# Nanobody substitutions against a Loigolactobacillus dienelactone hydrolase domain protein

The target was a dienelactone hydrolase domain-containing protein from Loigolactobacillus, possibly just one domain of it.

Target sequence: MYVGYFDSFYDLPQLNKHLRCHWRAYYPAKKVGIKAPIAAGKFPLILTLNLPADCGQILAAAGNIVCQLQFPQRHATTPNDYPQWLAEHPRLVAANKQAVKQSLLVIEQLLSPHQINSAPLQAHIRPQQVGACGYGFGGSVALELLRRSHLIMAASGATSYLASQKWASPCEQPQLLIQSPAKPGLSPIFKRARKRAYLYTTPQLTPAKLTTLSRSFFAASFAHQPFDFAQLF

Starting nanobody, numbered sequentially along the chain: QVQLAESGGGLVQPGGSLRLSCSASGGIFRIFEMGWYRQAPGKQRELVASIFIFLKIKTNYADSVKGRFTISRDNVEKRVYLEMNNLKPEDTAVYYCNADDLRGDYWGQGTQVTVSS

Here is the predicted structure of the unmutated complex.
């Protein structure tokens, strides 16, 4: 599919008095380019978190409306004992929760019929098919979003940690967990999963790997189908 | 300043029931989630039950309380309840109310629940 894009923002004074959240849309379009007319029909919404532009373009070419957000990079050790690790990283946990609240407010605005900055997209979004896809800190945010809200039907994260007090919470929605063998901080998360959790361990944890797997993962999840790792290998 | 008022804790025999209540007042802006956590001596604080209320309602329960505990919310009064049935000695803990408001994360002072024969 052709891909269009545009930049926009929401003012989120409810979260922070002066907060302007900048975002970029990528979407299926009638032709390539900036502000190109959106393709006919309705599409799932995927929120990408700390992913580069080419990842959003790939997901949009696959028939999704993409909202790209960027958060400040956050470095941390790899968790082994989550309760202790969380107690040692209170600022990261707070930053993760703040990014989750910001992401939920952005989704609320994107789904609102009254928001002028996203009016071209709102009519083309399937509000029941919302996903989150994140890398690094953005991966931790995507996985917490899934645990906190039924708005998020499925999430994928390529990261070494989940900086959330919800780390142990049961999660029934589909999740794709991608980690490196050197930094297996998602293994405890996978061990607690009930169903439709998928763990992929790779020596090179990259945005490109996350996007390739996530494209198939979201297609399956939005169709209420199991994700089939065997076809990817 | 957001304040959480907890009530309903106490001493109960195994198999008994208690109802915890928590109300949120003060500088509340927009609540995303309310819930109950518990901490027994020598153990880490754990989620018991929560109700997420941003756009779509989602309830969550710890496996150890599923089918015995029920969380509910009074939509008008910014209040949450925890109905605890068929209580067991392992439910003995300090129970903390939590409210995750748009501007902050708030905790009650805790209420003791003791289940003993």
């Amino acid at each position: 599919m052709y891909v269009g894009y545009f930049d926009s923002f929401y003012d989120l004074p409810q979260l922070n008095k002066h907060l302007r959240c900048h975002w970029r849309a990528y979407y299926p379009a009638k032709k390539v380019g900036i502000k190109a007319p959106i393709a006919a029909g309705k599409f799932p919404l995927i929120l990408t978190l700390n992913l580069p532009a080419d990842c959003g373009q790939i997901l949009a070419a696959a028939g999704n409306i993409v909202c790209q957000l960027q958060f400040p990079q956050r470095h941390a050790t790899t968790p082994n004992d989550y309760p202790q690790w969380l107690a040692e990283h209170p600022r990261l946990v707070a930053a993760n929760k703040q990014a989750v609240k910001q992401s939920l407010l952005v989704i609320e605005q994107l789904l609102s019929p009254h928001q002028i900055n996203s009016a071209p997209l709102q009519a083309h979004i399937r509000p029941q098919q919302v996903g989150a896809c994140g890398y690094g800190f953005g991966g931790s945010v995507a996985l917490e979003l899934l645990r906190r809200s039924h708005l998020i039907m499925a999430a994928s994260g390529a990261t070494s940690y989940l900086a959330s007090q919800k780390w142990a919470s049961p999660c029934e929605q589909p999740q794709l967990l991608i980690q490196s063998p050197a930094k297996p901080g998602l293994s405890p998360i996978f061990k607690r999963a009930r169903k439709r959790a998928y763990l992929y361990t790779t020596p090179q944890l990259t945005p490109a790997k996350l996007t390739t797997l996530s494209r198939s993962f979201f297609a399956a999840s939005f169709a209420h189908q199991p994700f089939d790792f065997a076809q990817l290998f | 300043q957001v304040q959480l008022a907890e009530s309903g804790g106490g001493l109960v025999q195994p198999g008994g029931s208690l109802r915890l209540s928590c109300s949120a007042s003060g500088g509340i802006f927009r609540i995303f989630e309310m819930g109950w956590y518990r901490q027994a001596p020598g153990k880490q604080r754990e989620l018991v039950a929560s109700i997420f209320i941003f756009l779509k309602i989602k309830t969550n329960y710890a496996d150890s309380v599923k089918g015995r505990f029920t969380i509910s919310r009074d939509n008008v009064e910014k209040r949450v309840y925890l109905e605890m049935n068929n209580l067991k000695p392992e439910d003995t803990a300090v129970y903390y109310c939590n409210a995750d408001d748009l501007r902050g994360d708030y905790w009650g002072q805790g209420t003791q629940v003791t289940v003993s024969s």

Every structure and every effect on binding described here came from computation, and none was measured.

## D100S/D101E

Both substitutions were in CDR3. Binder D100 lay against target K97 and formed a salt bridge with target K101, while binder D101 made a backbone hydrogen bond to that same K101.

Predicted affinity fell relative to the starting design, which remained the incumbent. The variant could not be placed reliably on the target. Serine cannot replace the charge of aspartate, so a lost salt bridge was a plausible cause, though the longer side chain at 101 may also have mattered.

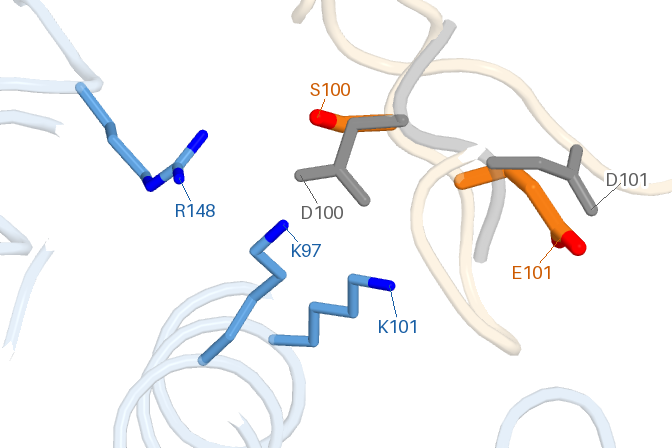
D100S/D101E laid onto the earlier pose near target K97, K101 and R148, with old side chains in gray, new ones in orange and target residues in blue. Here and below, any dashes link polar atoms that lie close in one sampled model; the description keeps to bonds found in a majority of the models.

## E33K

Binder E33, in CDR1, formed salt bridges with target R148 and K166. Changing it to lysine was predicted to be harmful, and the starting design stayed.

No trustworthy pose emerged. The charge reversal probably replaced two attractions with repulsion.

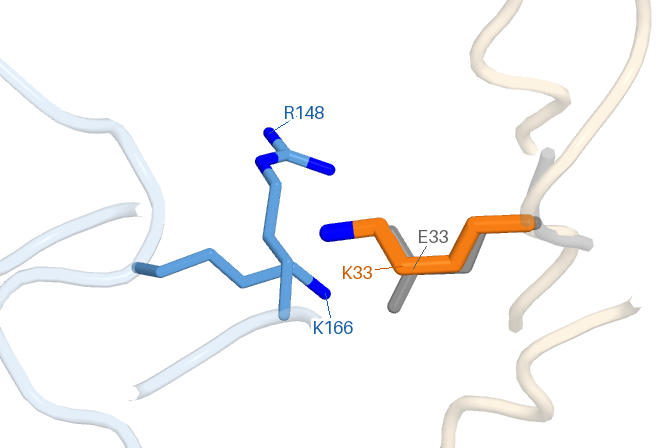
E33K laid onto the earlier pose beside target R148 and K166.

## D105Q

This substitution neutralized binder D105, a CDR3 residue that paired with target K97. Predicted affinity dropped, so it was not kept.

The binding geometry was left uncertain. Glutamine can hydrogen bond to lysine, but the result suggested that the negative charge was what counted here.

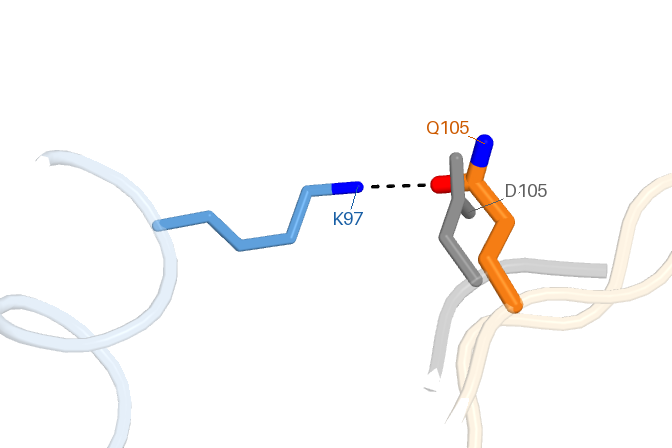
D105Q shown with target K97.

## E33Q

Binder E33, the partner of target R148 and K166, became glutamine, which is nearly the same shape but uncharged. This was predicted to be harmful, and the incumbent was unchanged.

Again the model found no convincing placement. Since both glutamine and lysine did worse, avoiding repulsion was apparently not enough: the position seemed to need an acid.

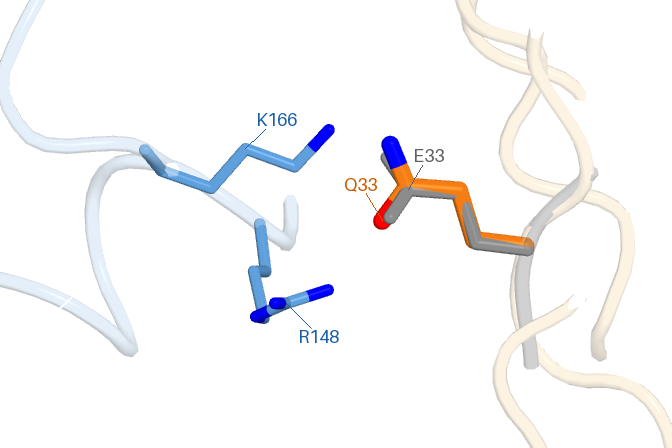
E33Q laid onto the earlier pose next to target R148 and K166.

## K56G

Binder K56, in CDR2, rested against target L151. With glycine in its place, predicted affinity rose, and this variant became the incumbent.

G56 made no consistent contact with the target, so new contacts did not explain the gain. Glycine may have let the loop adopt a more comfortable backbone shape, or removing a positive charge may have helped on a surface rich in lysine and arginine.

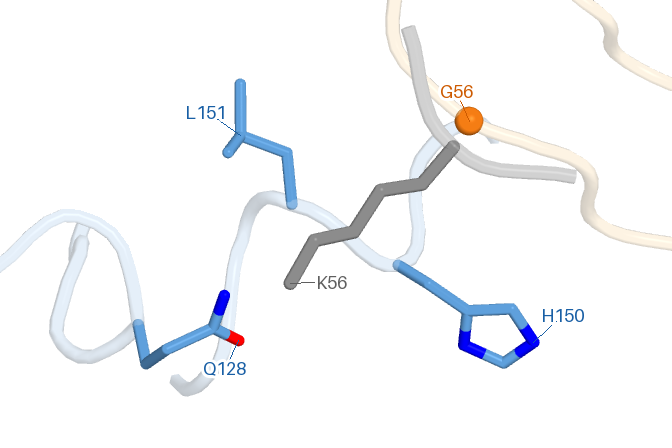
K56G shown with target Q128, H150 and L151.

## E33Q/D100W

In the K56G incumbent, binder E33 bridged to target R148 and K166, and binder D100 to target K97 and K101. Replacing both sent predicted affinity down sharply, and the pair was discarded.

There was no dependable pose to inspect. E33Q had already been unfavorable alone, and D100W removed another acid while adding a bulky ring. Losing partners for four basic residues probably explained the drop, but the share due to tryptophan was not isolated.

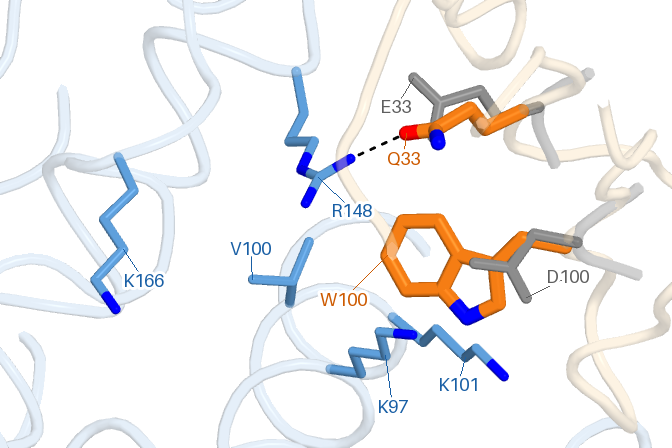
E33Q/D100W shown with target K97, V100, K101, R148 and K166.

## R30G/K58R

Binder R30, in CDR1, formed a salt bridge with target E108. Binder K58, in CDR2, hydrogen bonded to the backbone of target L146 and R147 and to target Q173, and lay along target R147, S149 and H150.

The pair was predicted to be very harmful, leaving K56G as the incumbent. The complex could not be modelled with confidence. Glycine gave up a charge pair, and arginine's broad, flat tip may not have fitted a site that suited lysine's compact amine. Either could have been responsible.

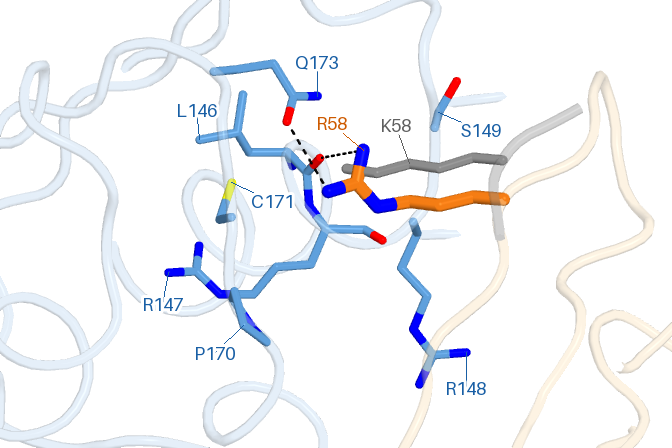
K58R shown with target L146, R147, R148, S149 and Q173.

## F52W/D105Q

Binder F52, in CDR2, sat against target L104, R148 and S149, and binder D105 paired with target K97. Predicted affinity fell steeply with the two substitutions, and neither was kept.

The variant had no well-defined pose. D105Q alone had caused a smaller loss in the starting design, which hinted that tryptophan added crowding at 52, although the two backgrounds differed.

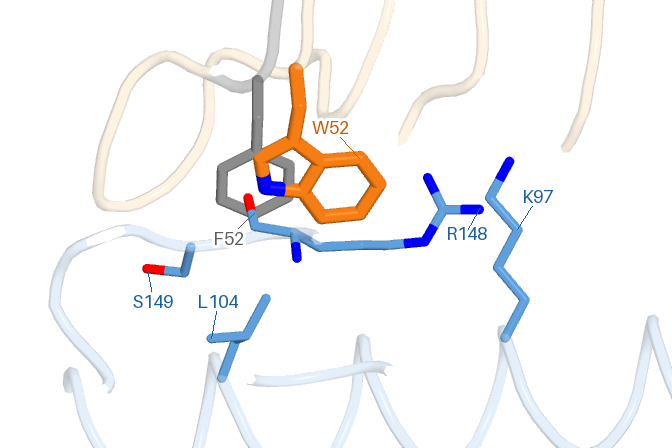
F52W shown with target K97, L104, R148 and S149.

## F52S/L102F

This variant shrank binder F52, which contacted target L104, R148 and S149, and enlarged binder L102, a CDR3 residue that contacted target K101. The combination was predicted to be helpful and joined K56G in the new incumbent.

The nanobody shifted on the target. S52 hydrogen bonded to the backbone of target R148, and F102 settled against target K97 and Q98. CDR1 changed partners too: binder I28 and I31 reached target Q14, and I31 made a backbone hydrogen bond to target K101. Binder F29 let go of target Q14, and binder F32 left target K101 and L104.

A small polar residue at 52 may have made room for the shift, while the ring at 102 covered the hydrocarbon stems of polar side chains. Neither substitution was tested alone.

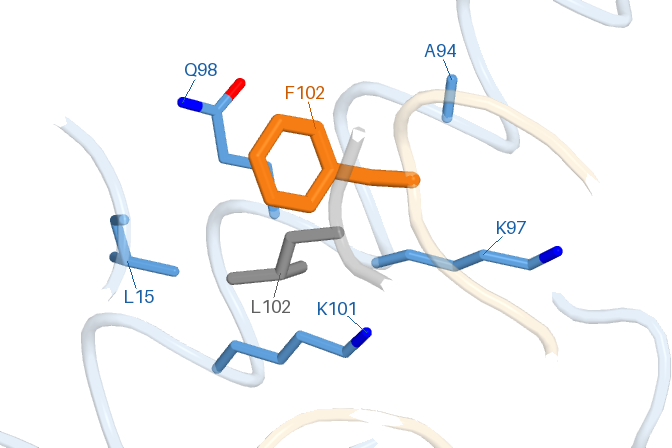
L102F, with the old binder laid onto the new pose, near target L15, K97, Q98 and K101.

## I28T/R103A

Binder I28, in CDR1, now leaned on target Q14, while binder R103, in CDR3, only grazed target L15. Changing both lowered predicted affinity, so the incumbent stood.

T28 still contacted target Q14, and A103 had no lasting contact. Such small differences did not clearly explain the loss, though threonine offered less nonpolar surface than isoleucine.

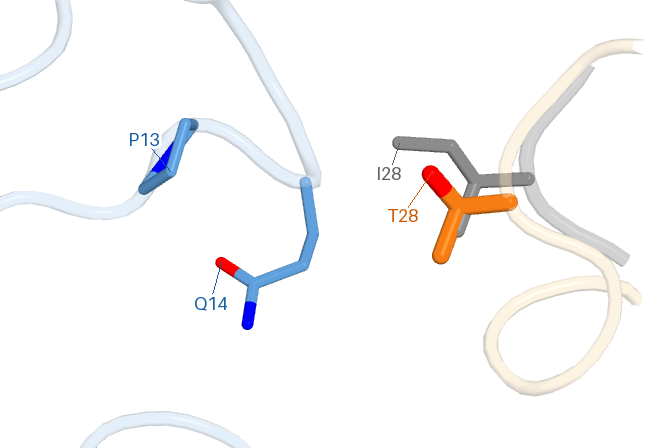
I28T shown with target P13 and Q14.

## L55N

Binder L55, in CDR2, was nestled among target L104, I107, E108 and L151 and made a backbone hydrogen bond to target S149. Asparagine there was predicted to be severely harmful and was rejected.

The nanobody took up a different pose, in which N55 had no stable hold on the target. Asparagine is close to leucine in size, so polarity was the likely problem: an amide is a poor match for a patch lined with leucine and isoleucine.

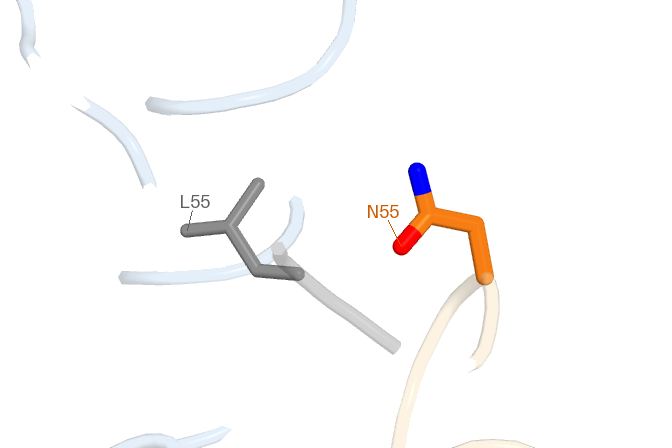
L55N, with the old binder laid onto the new pose and no target residue near enough to be drawn.

## I57P/R103A

Both residues were at the fringe of the interface, with binder I57 in CDR2 brushing target H150 and binder R103 brushing target L15. Predicted affinity went up, and both substitutions were carried into the incumbent.

P57 stayed in faint contact with target H150, and A103 lightly touched target Q14 and L15. The larger change was in CDR1. Binder F32 came to lie against target K97, K101 and L104, while binder I28 and I31 left target Q14 and I31 lost its hydrogen bond to target K101.

Proline may have stiffened CDR2 in a useful shape. R103A had now appeared in one losing pair and one winning pair, so its own effect remained unknown.

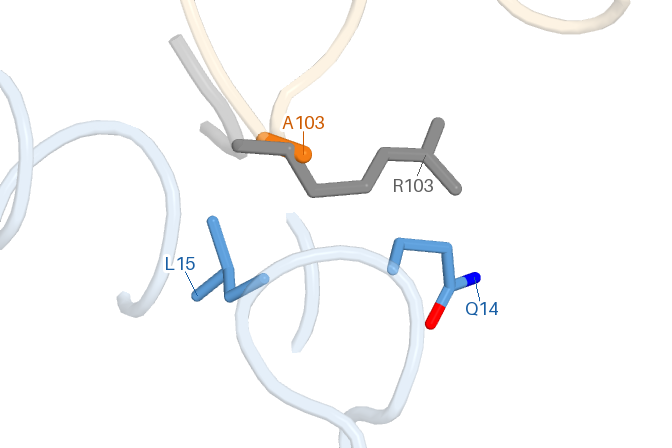
R103A, with the old binder laid onto the new pose, beside target Q14 and L15.

## S50T

Binder S50, in CDR2, hydrogen bonded to target K166. Threonine added just one methyl group, and predicted affinity fell heavily. The incumbent kept its serine.

T50 made only glancing contact with target K166, and the pose shifted. Binder F32 lost target K97, K101 and L104, while binder I28 and I31 regained their earlier contacts. The branched side chain probably lacked room to present its hydroxyl as serine did.

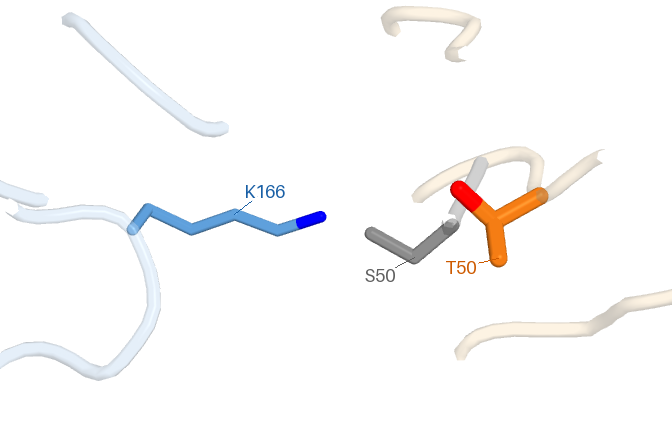
S50T shown with target K166.

## F32W/F54I

Binder F32, in CDR1, lay against target K97, K101, L104 and R148. Binder F54, in CDR2, covered target L104, L105 and E108. Replacing both was predicted to do substantial harm, and the variant was dropped.

W32 kept all of those neighbors and added target V100, but I54 only skimmed target L104, E108 and S149. Binder D101 gained a backbone hydrogen bond to target K101, whereas binder E33 lost a salt bridge to target K97 and binder S52 stopped resting on target R148. Isoleucine may have been too short to cover the helix, or tryptophan may have displaced nearby residues.

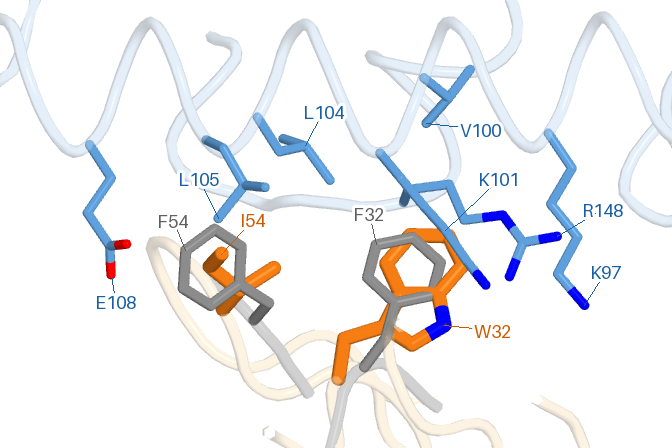
F32W/F54I shown with target K97, V100, K101, L104, L105, E108 and R148.

## F32M/S52W

Binder F32 contacted target K97, K101, L104 and R148, and binder S52 both rested on and hydrogen bonded to target R148. With methionine and tryptophan in their places, predicted affinity plunged, and the incumbent remained.

No credible pose was obtained. Tryptophan at 52 had now featured in two large losses, consistent with limited space, but the missing ring at 32 could also have contributed.

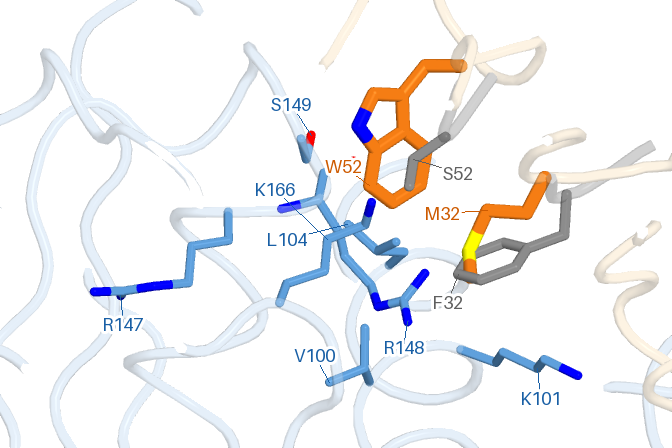
F32M/S52W shown with target V100, K101, L104, R148, S149 and K166.

## The resulting design and what the target favored

The best design carried F52S/K56G/I57P/L102F/R103A. Its predicted affinity was far higher than that of the start, and its interface was modelled with moderate confidence.

Final sequence: QVQLAESGGGLVQPGGSLRLSCSASGGIFRIFEMGWYRQAPGKQRELVASISIFLGPKTNYADSVKGRFTISRDNVEKRVYLEMNNLKPEDTAVYYCNADDFAGDYWGQGTQVTVSS

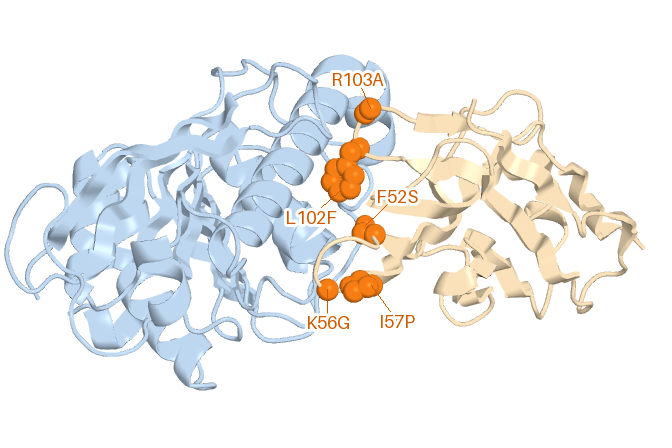
The final complex, with the target in pale blue, the binder in pale orange and side chains that differ from the start as orange spheres.

The predictions favored acids facing the target's basic cluster. In the final model, binder E33 paired with target K97, R148 and K166, binder D100 with target K97 and K101, and binder D105 with target K97. Single substitutions supported the acids at 33 and 105, while D100 was changed only in pairs.

They also favored nonpolar cover along the target helix from K97 to E108. Binder L55 had the clearest support, with F32, F54 and F102 supplying aromatic rings around it. By the end, binder F102 contacted target Q14, L15, K101 and L105.

Near target R148, H150 and K166, small binder residues did best: serine at 50 and 52, and glycine at 56, which finally made a backbone hydrogen bond with target H150. Binder P57 and A103 were part of the best design but never isolated. Binder R30 and K58 looked worth keeping for their polar contacts, although they were tested only together.

The predictions argued against neutralizing or reversing the acids, putting a polar amide at binder 55, or adding a branch at binder 50. With less certainty, they also argued against tryptophan at binder 52 and against replacing the phenylalanines at binder 32 and 54.